The target is a CN hydrolase domain-containing protein from Neognathae.

Target sequence: MAAPPDPSVSPAPSAPPAPLVSPAPPVSPEAAGGLVAVAQVTCTADKEHNWRQCSALVRRAAAAGARLVFLPEAFDFIGDSAQHSLALAEPLHGDTVRRYRRLARECDVWLSLGGFHERGEDWDSTGRIYNCHLLLDSSGALVAAYRKLHLFDAALPGAPALSESSFTNPGRELLPPIDTPVGKVRSPAVPECPRVSPSVPKCPQ

Starting binder sequence: DDREEREAVRRFLRILRRAFDFGLDASDIDKADIEEIRDDDGNIVAFRISVRGHRMLFLLYFDPDDDQ

Backbone model:
């Protein structure tokens, strides 16, 4: 399971500046246990801008020896409205996934794409999309697509925020974990729920 | 101040633990060896985290044009 539900919220970490930078580079590619990189990015409705930021981080992680790179929720875009998001969404065979498949192959890394706006095969009948976690292997193959069972708007405190569910369909099942060079990746942890239990994915911090 | 940095790192580890199954538990996370990686200006650009032989790199992207 890969997706930290990590929306691109702008703030840099509140880390204090410390002057020590050496030996700043990440560990070598021979490191035992495999190196995993997690990218923190702020994405917008501008898909090309998002691609440039995310691909640059993937290339940087690969140069550092990462074997698996996680990109956050909504790495592809954050729409200005539900209608904008529906207009920007793509099928799994669209340009966005094709670019990341090529990137994974070129960099020889696995990619966990933490929430893709997927226009599913049922688009013509539902007018809704899916929030889909994608896993690409280092050959550029799409090895898993997990449509999220529980949507973000159900986790907002104090309000019945149904904003994601107004244009996004929930998925229907958990898929088995997929083995990667650095561990297993599985569906988001929240079961399709009864109303009583809490287990709701939290907003990214 | 050192405490707040450690708290931020623990938050990242909780997110990562949910994201993929490394066989880590809460006590492993509390024992993690955490190294800050900083650029020449002193900004943290990554964390290198080691626990029970696992190595993880958290890359933080800073957009130089994003000062809003």

All structures and effects described here are computed predictions rather than measurements, and real binding may differ.

## Mutant 1: A19E, R48V

The starting binder is the first template. Its helix residue A19 grazes target F70, while R48, on the second strand, has no lasting contact. For the A19E/R48V mutant, predicted affinity relative to the template falls. No reliable pose emerges. A charge beside the nonpolar F70 may be unfavorable, but the two changes cannot be separated.

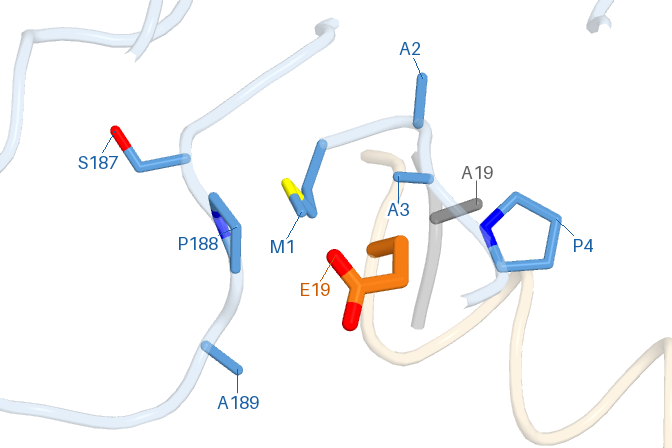
A19E overlaid on the template pose near target S187, P188 and A189, with the old side chain gray, the new one orange and target residues blue. Here and below, any dashes link polar atoms that lie close in one sampled model; the discussion ignores those that don't recur across predictions.

## Mutant 2: I15V, A19N

Both changes lie in the binder's helix, where I15 has no regular partner and A19 brushes target F70. With I15V and A19N, predicted affinity stays about where it was. In a shifted pose, V15 meets target P194 and N19 meets A189 and P191, while binder F22 leaves target V182. Gains and losses may cancel.

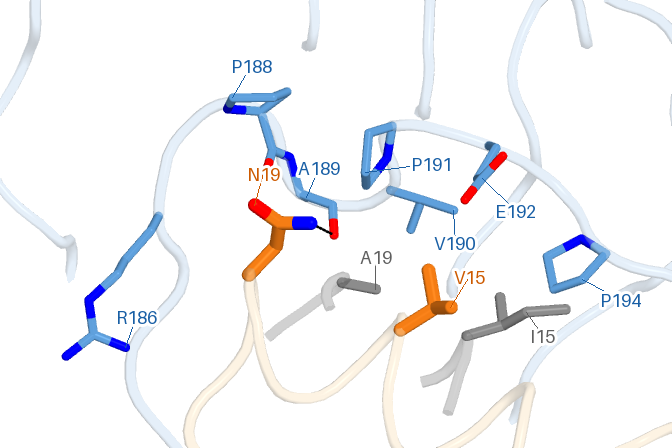
A19N and I15V beside target A189, P191 and P194.

## Mutant 3: F20Q, E35K, D40E, L59M

Binder F20 rests against target V36 and F70. Binder L59, on the third strand, pairs its backbone with target V38 and Q40 and touches A61; E35 and D40 make no stable contact. The predicted outcome of replacing all four is a decline in binding. The complex cannot be placed with confidence. Putting polar glutamine against a hydrophobic patch is a plausible cause, though not an isolated one.

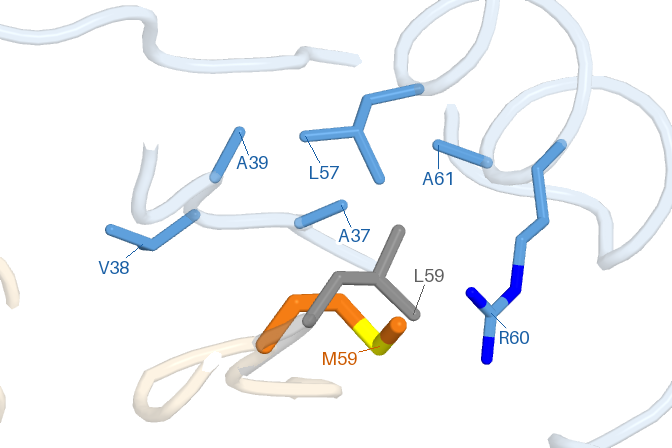
L59M overlaid on the template pose near target L57, R60 and A61.

## Mutant 4: R38D

Binder R38, on the first strand, has no consistent contact with the target. For the R38D mutant, computed affinity stays roughly level. The pose shifts, bringing binder F47 and F58 onto target V196, but D38 also lacks a partner, which probably explains why the charge reversal is tolerated.

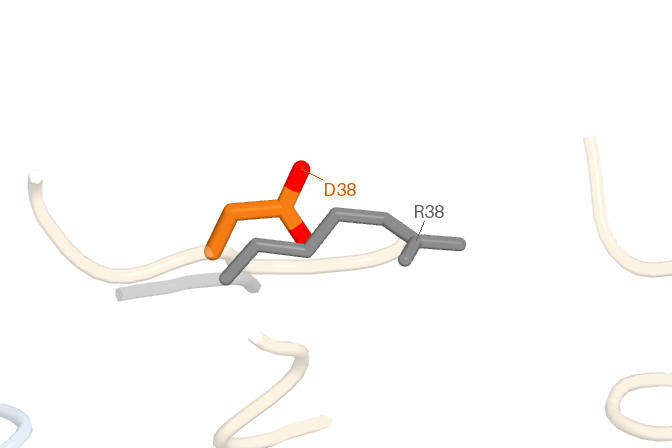
R38D, with the old binder overlaid on the new pose and no target residue near enough to draw.

## Mutant 5: L16F, R55A

Binder L16, in the helix, lightly touches target V38, and R55, on the third strand, lies against target V27. With L16F and R55A, expected affinity is essentially unchanged. The binder moves, F16 contacts target V38 and F70, and A55 meets E30. The added aromatic packing may offset the loss of arginine, or both changes may be neutral.

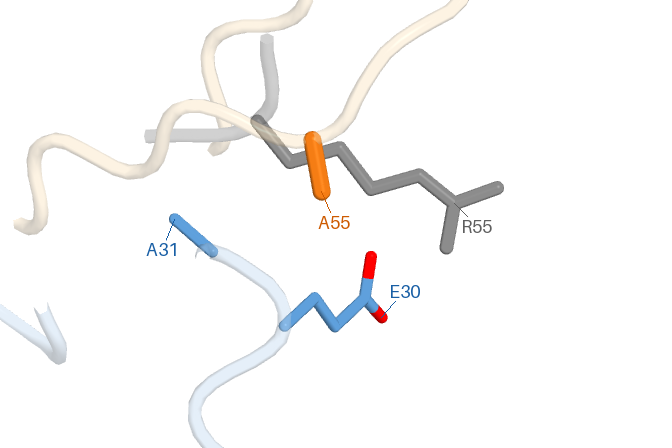
R55A near target E30 and A31, with the old binder overlaid on the new pose.

## Mutant 6: F22H

Binder F22, in the loop after the helix, sits against target V36, V182 and G183. Changing it to histidine brings a predicted decline in binding. No dependable pose is found, suggesting that the smaller, more polar ring suits this valine-lined surface poorly.

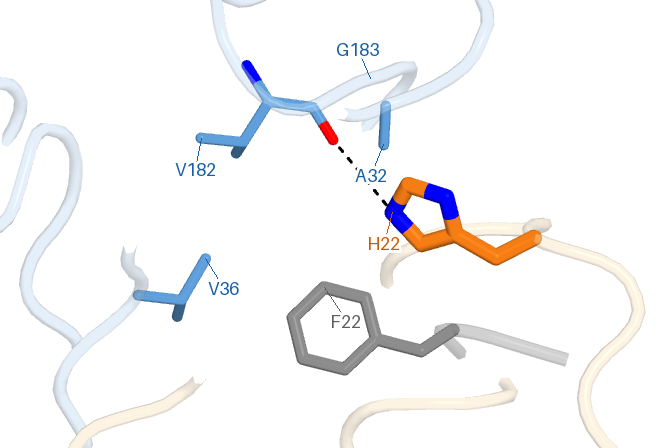
F22H beside target V36, V182 and G183.

## Mutant 7: F12I, R18Y, G23D, M56L

Binder F12 and R18 in the helix and G23 in the following loop have no steady partners; M56, on the third strand, skims target L35 and V36. For this mutant, predicted affinity rises sharply, and it becomes the template.

In the new pose, I12 packs against target V38 and Y18 grazes R186, while D23 stays free and L56 keeps methionine's light contacts. Binder A19 settles onto target F70, and binder L60 hydrogen-bonds through its backbone to target R60. Better seating of the helix on the hydrophobic surface may explain the gain, but no single change can be credited.

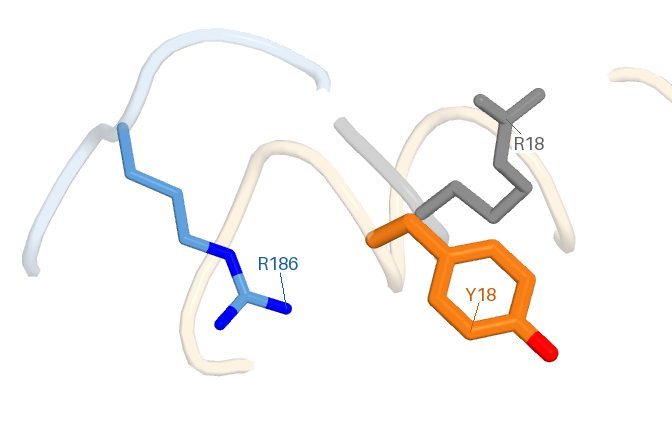
R18Y near target R186, with the old binder overlaid on the new pose.

## Mutant 8: R11E, F20L, V45Y, L60Q

In the template, R11 touches target Q205, and F20 packs against target F70, V182 and V185. The backbones of strand residues V45 and L60 bond to target R60, and L60 also contacts target Q40. With all four replaced, modelled affinity falls. E11 loses contact, L20 only skims its patch, and both bonds to R60 disappear, although Q60 hydrogen-bonds to Q40. Looser packing and the lost bonds could each contribute.

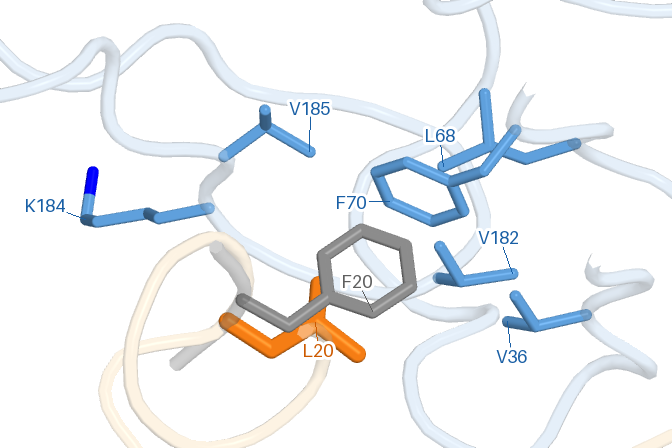
F20L among target V36, F70, V182 and V185.

## Mutant 9: V45E

Binder V45 accepts a backbone hydrogen bond from target R60. The predicted outcome of changing it to glutamate is weaker binding. Yet E45 keeps that bond and adds a salt bridge to R60 in a shifted pose. The contacts do not explain the decline; perhaps β-branched valine supports the binder's strand better.

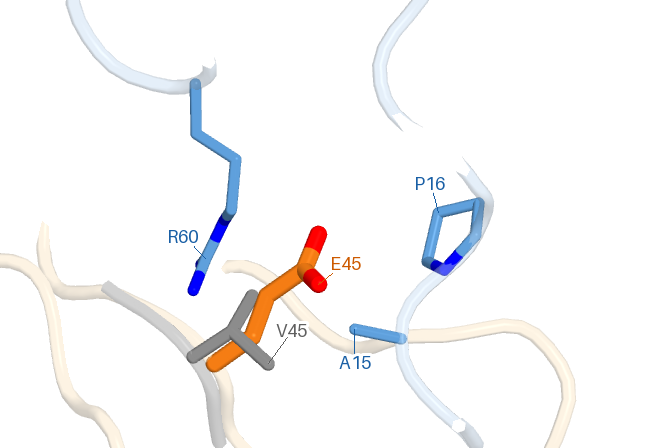
V45E near target R60, with the old binder overlaid on the new pose.

## Mutant 10: R55L

Binder R55 now hydrogen-bonds to the backbone of target G33 and pairs its own backbone with target V36. For the R55L mutant, predicted affinity falls steeply. L55 touches target L35, but both bonds are lost, as is the bond from binder L60 to target R60. Arginine appears to anchor the strand in this pose, a role it lacked when alanine was tolerated in mutant 5.

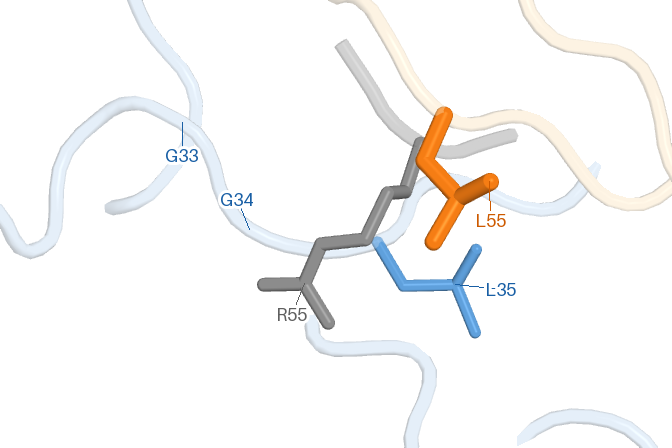
R55L beside target G33, G34 and L35.

## Mutant 11: H54N, R55E, F58V, D66A

On the binder's third strand, R55 bonds to target G33 and V36, and F58 covers target V38 and Q40. Neither H54 nor loop residue D66 has a lasting contact. With these changes, expected affinity drops greatly. No credible pose remains. Losing R55 may suffice, given mutant 10, and the smaller V58 could also reduce packing.

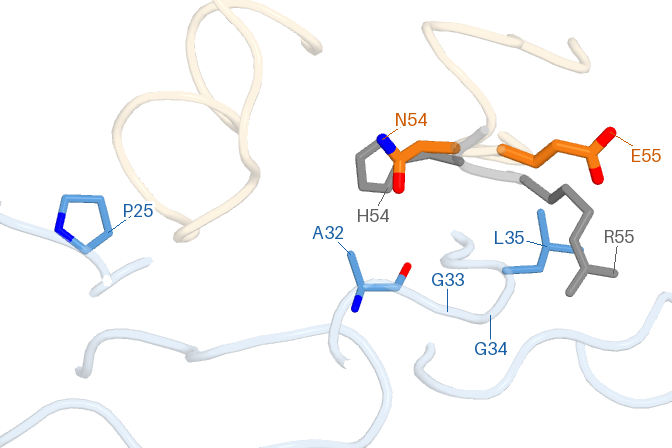
R55E and H54N near target A32, G33, G34 and L35.

## Mutant 12: F22Y

In the current template, binder F22 no longer holds a steady contact. Changing it to tyrosine yields a predicted improvement in binding, and the mutant becomes the template. The pose shifts and Y22 grazes target V182, too little to explain the gain. Unlike histidine, tyrosine keeps the six-membered ring, and its hydroxyl may suit a partly exposed position.

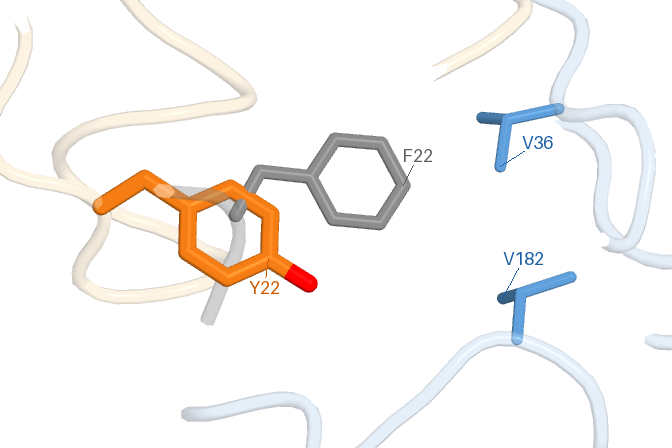
F22Y near target V36 and V182.

## Mutant 13: R11E, D21G

Binder R11 brushes target V38, A39, Q40 and P72, while loop residue D21 forms a salt bridge with target R186. For the R11E/D21G mutant, computed affinity rises, and both changes are carried forward. The salt bridge is gone and E11 only grazes V38, but binder F20 gains packing against target V36 and G183 and a backbone bond to R186. Glycine's flexibility may let its neighbor settle more closely, though neither change is tested alone.

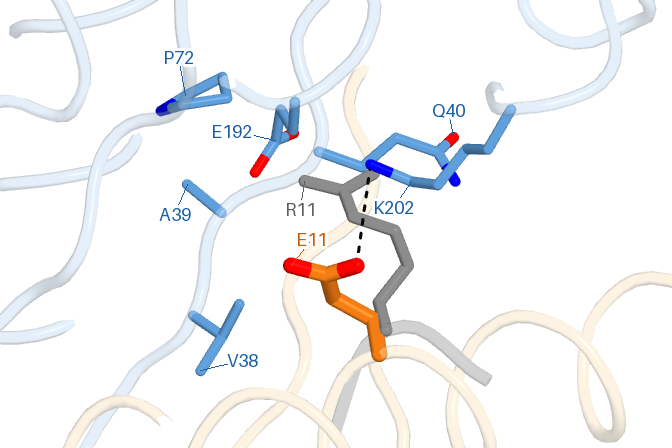
R11E near target V38, A39, Q40 and P72.

## Mutant 14: L56M

Binder L56 lies against target V36. With methionine restored, predicted affinity stays about the same, and the template keeps leucine. M56 makes the same contact, so either flexible hydrophobic side chain seems adequate.

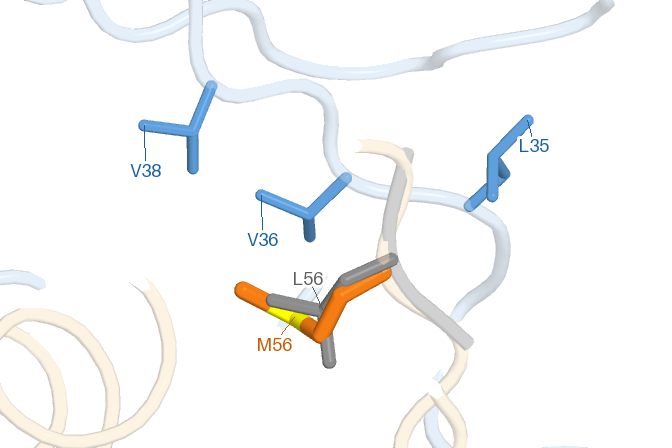
L56M beside target L35, V36 and V38.

## Mutant 15: Y61F

Binder Y61, just past the third strand, rests on target helix residues Q53 and L57. The predicted outcome of changing it to phenylalanine is a large decline in binding. F61 gives up that packing and bonds through its backbone to target Q40. As the pose shifts, binder F20 leaves target V36 and G183, and binder E7 loses its salt bridge to target R195. The hydroxyl may help orient the ring, although no hydrogen bond from it is evident.

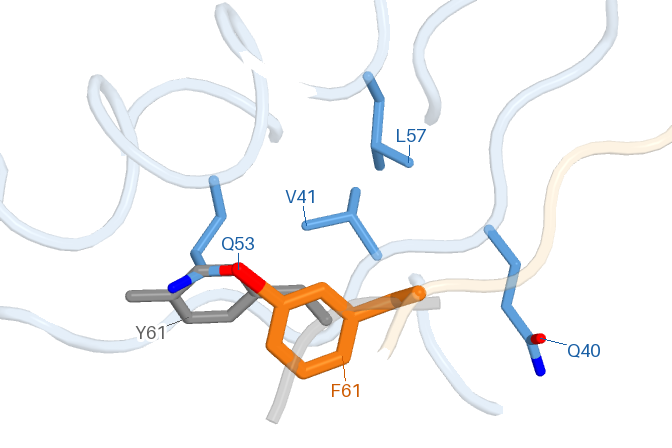
Y61F near target Q40, Q53 and L57.

## What the predictions favor

The best design is mutant 13, which carries R11E, F12I, R18Y, D21G, F22Y, G23D and M56L and is predicted to bind far better than the starting binder.

Final binder sequence: DDREEREAVREILRILRYAFGYDLDASDIDKADIEEIRDDDGNIVAFRISVRGHRLLFLLYFDPDDDQ

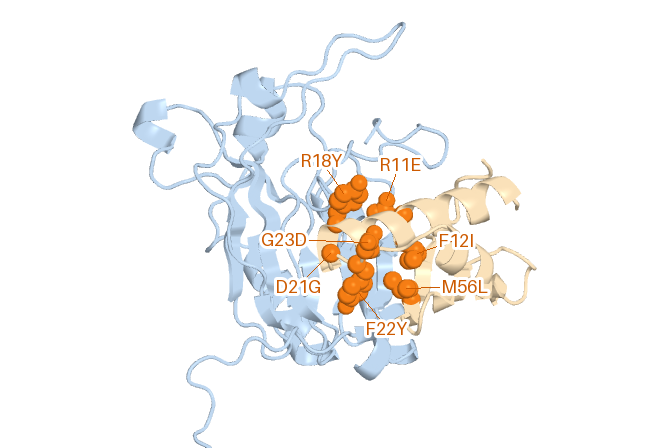
The final complex, with the target pale blue, the binder pale orange and side chains that differ from the start as orange spheres.

The predictions favor a binder strand, residues 55 to 59, that pairs its backbone with target V36, V38 and Q40. Arginine at 55 and tyrosine at 61 appear to secure its ends, with leucine or methionine at 56 and hydrophobic L57, F58 and L59 between them.

The binder's helix supplies nonpolar I12, I15, A19 and especially F20 to the target surface formed by V36, V38, F70, V182 and V185. Tyrosine is preferred at binder position 22. At the margins, binder E7 and R14 form salt bridges with target R195 and E192, and the backbones of binder V45 and L60 hold target R60.

The changes to avoid on their own evidence are F22H, V45E, R55L and Y61F; replacing F20 is also suspect, though it was only tried in combination. A salt bridge alone does not ensure better predicted binding, and preserving the strand pairing and hydrophobic packing appears to matter more.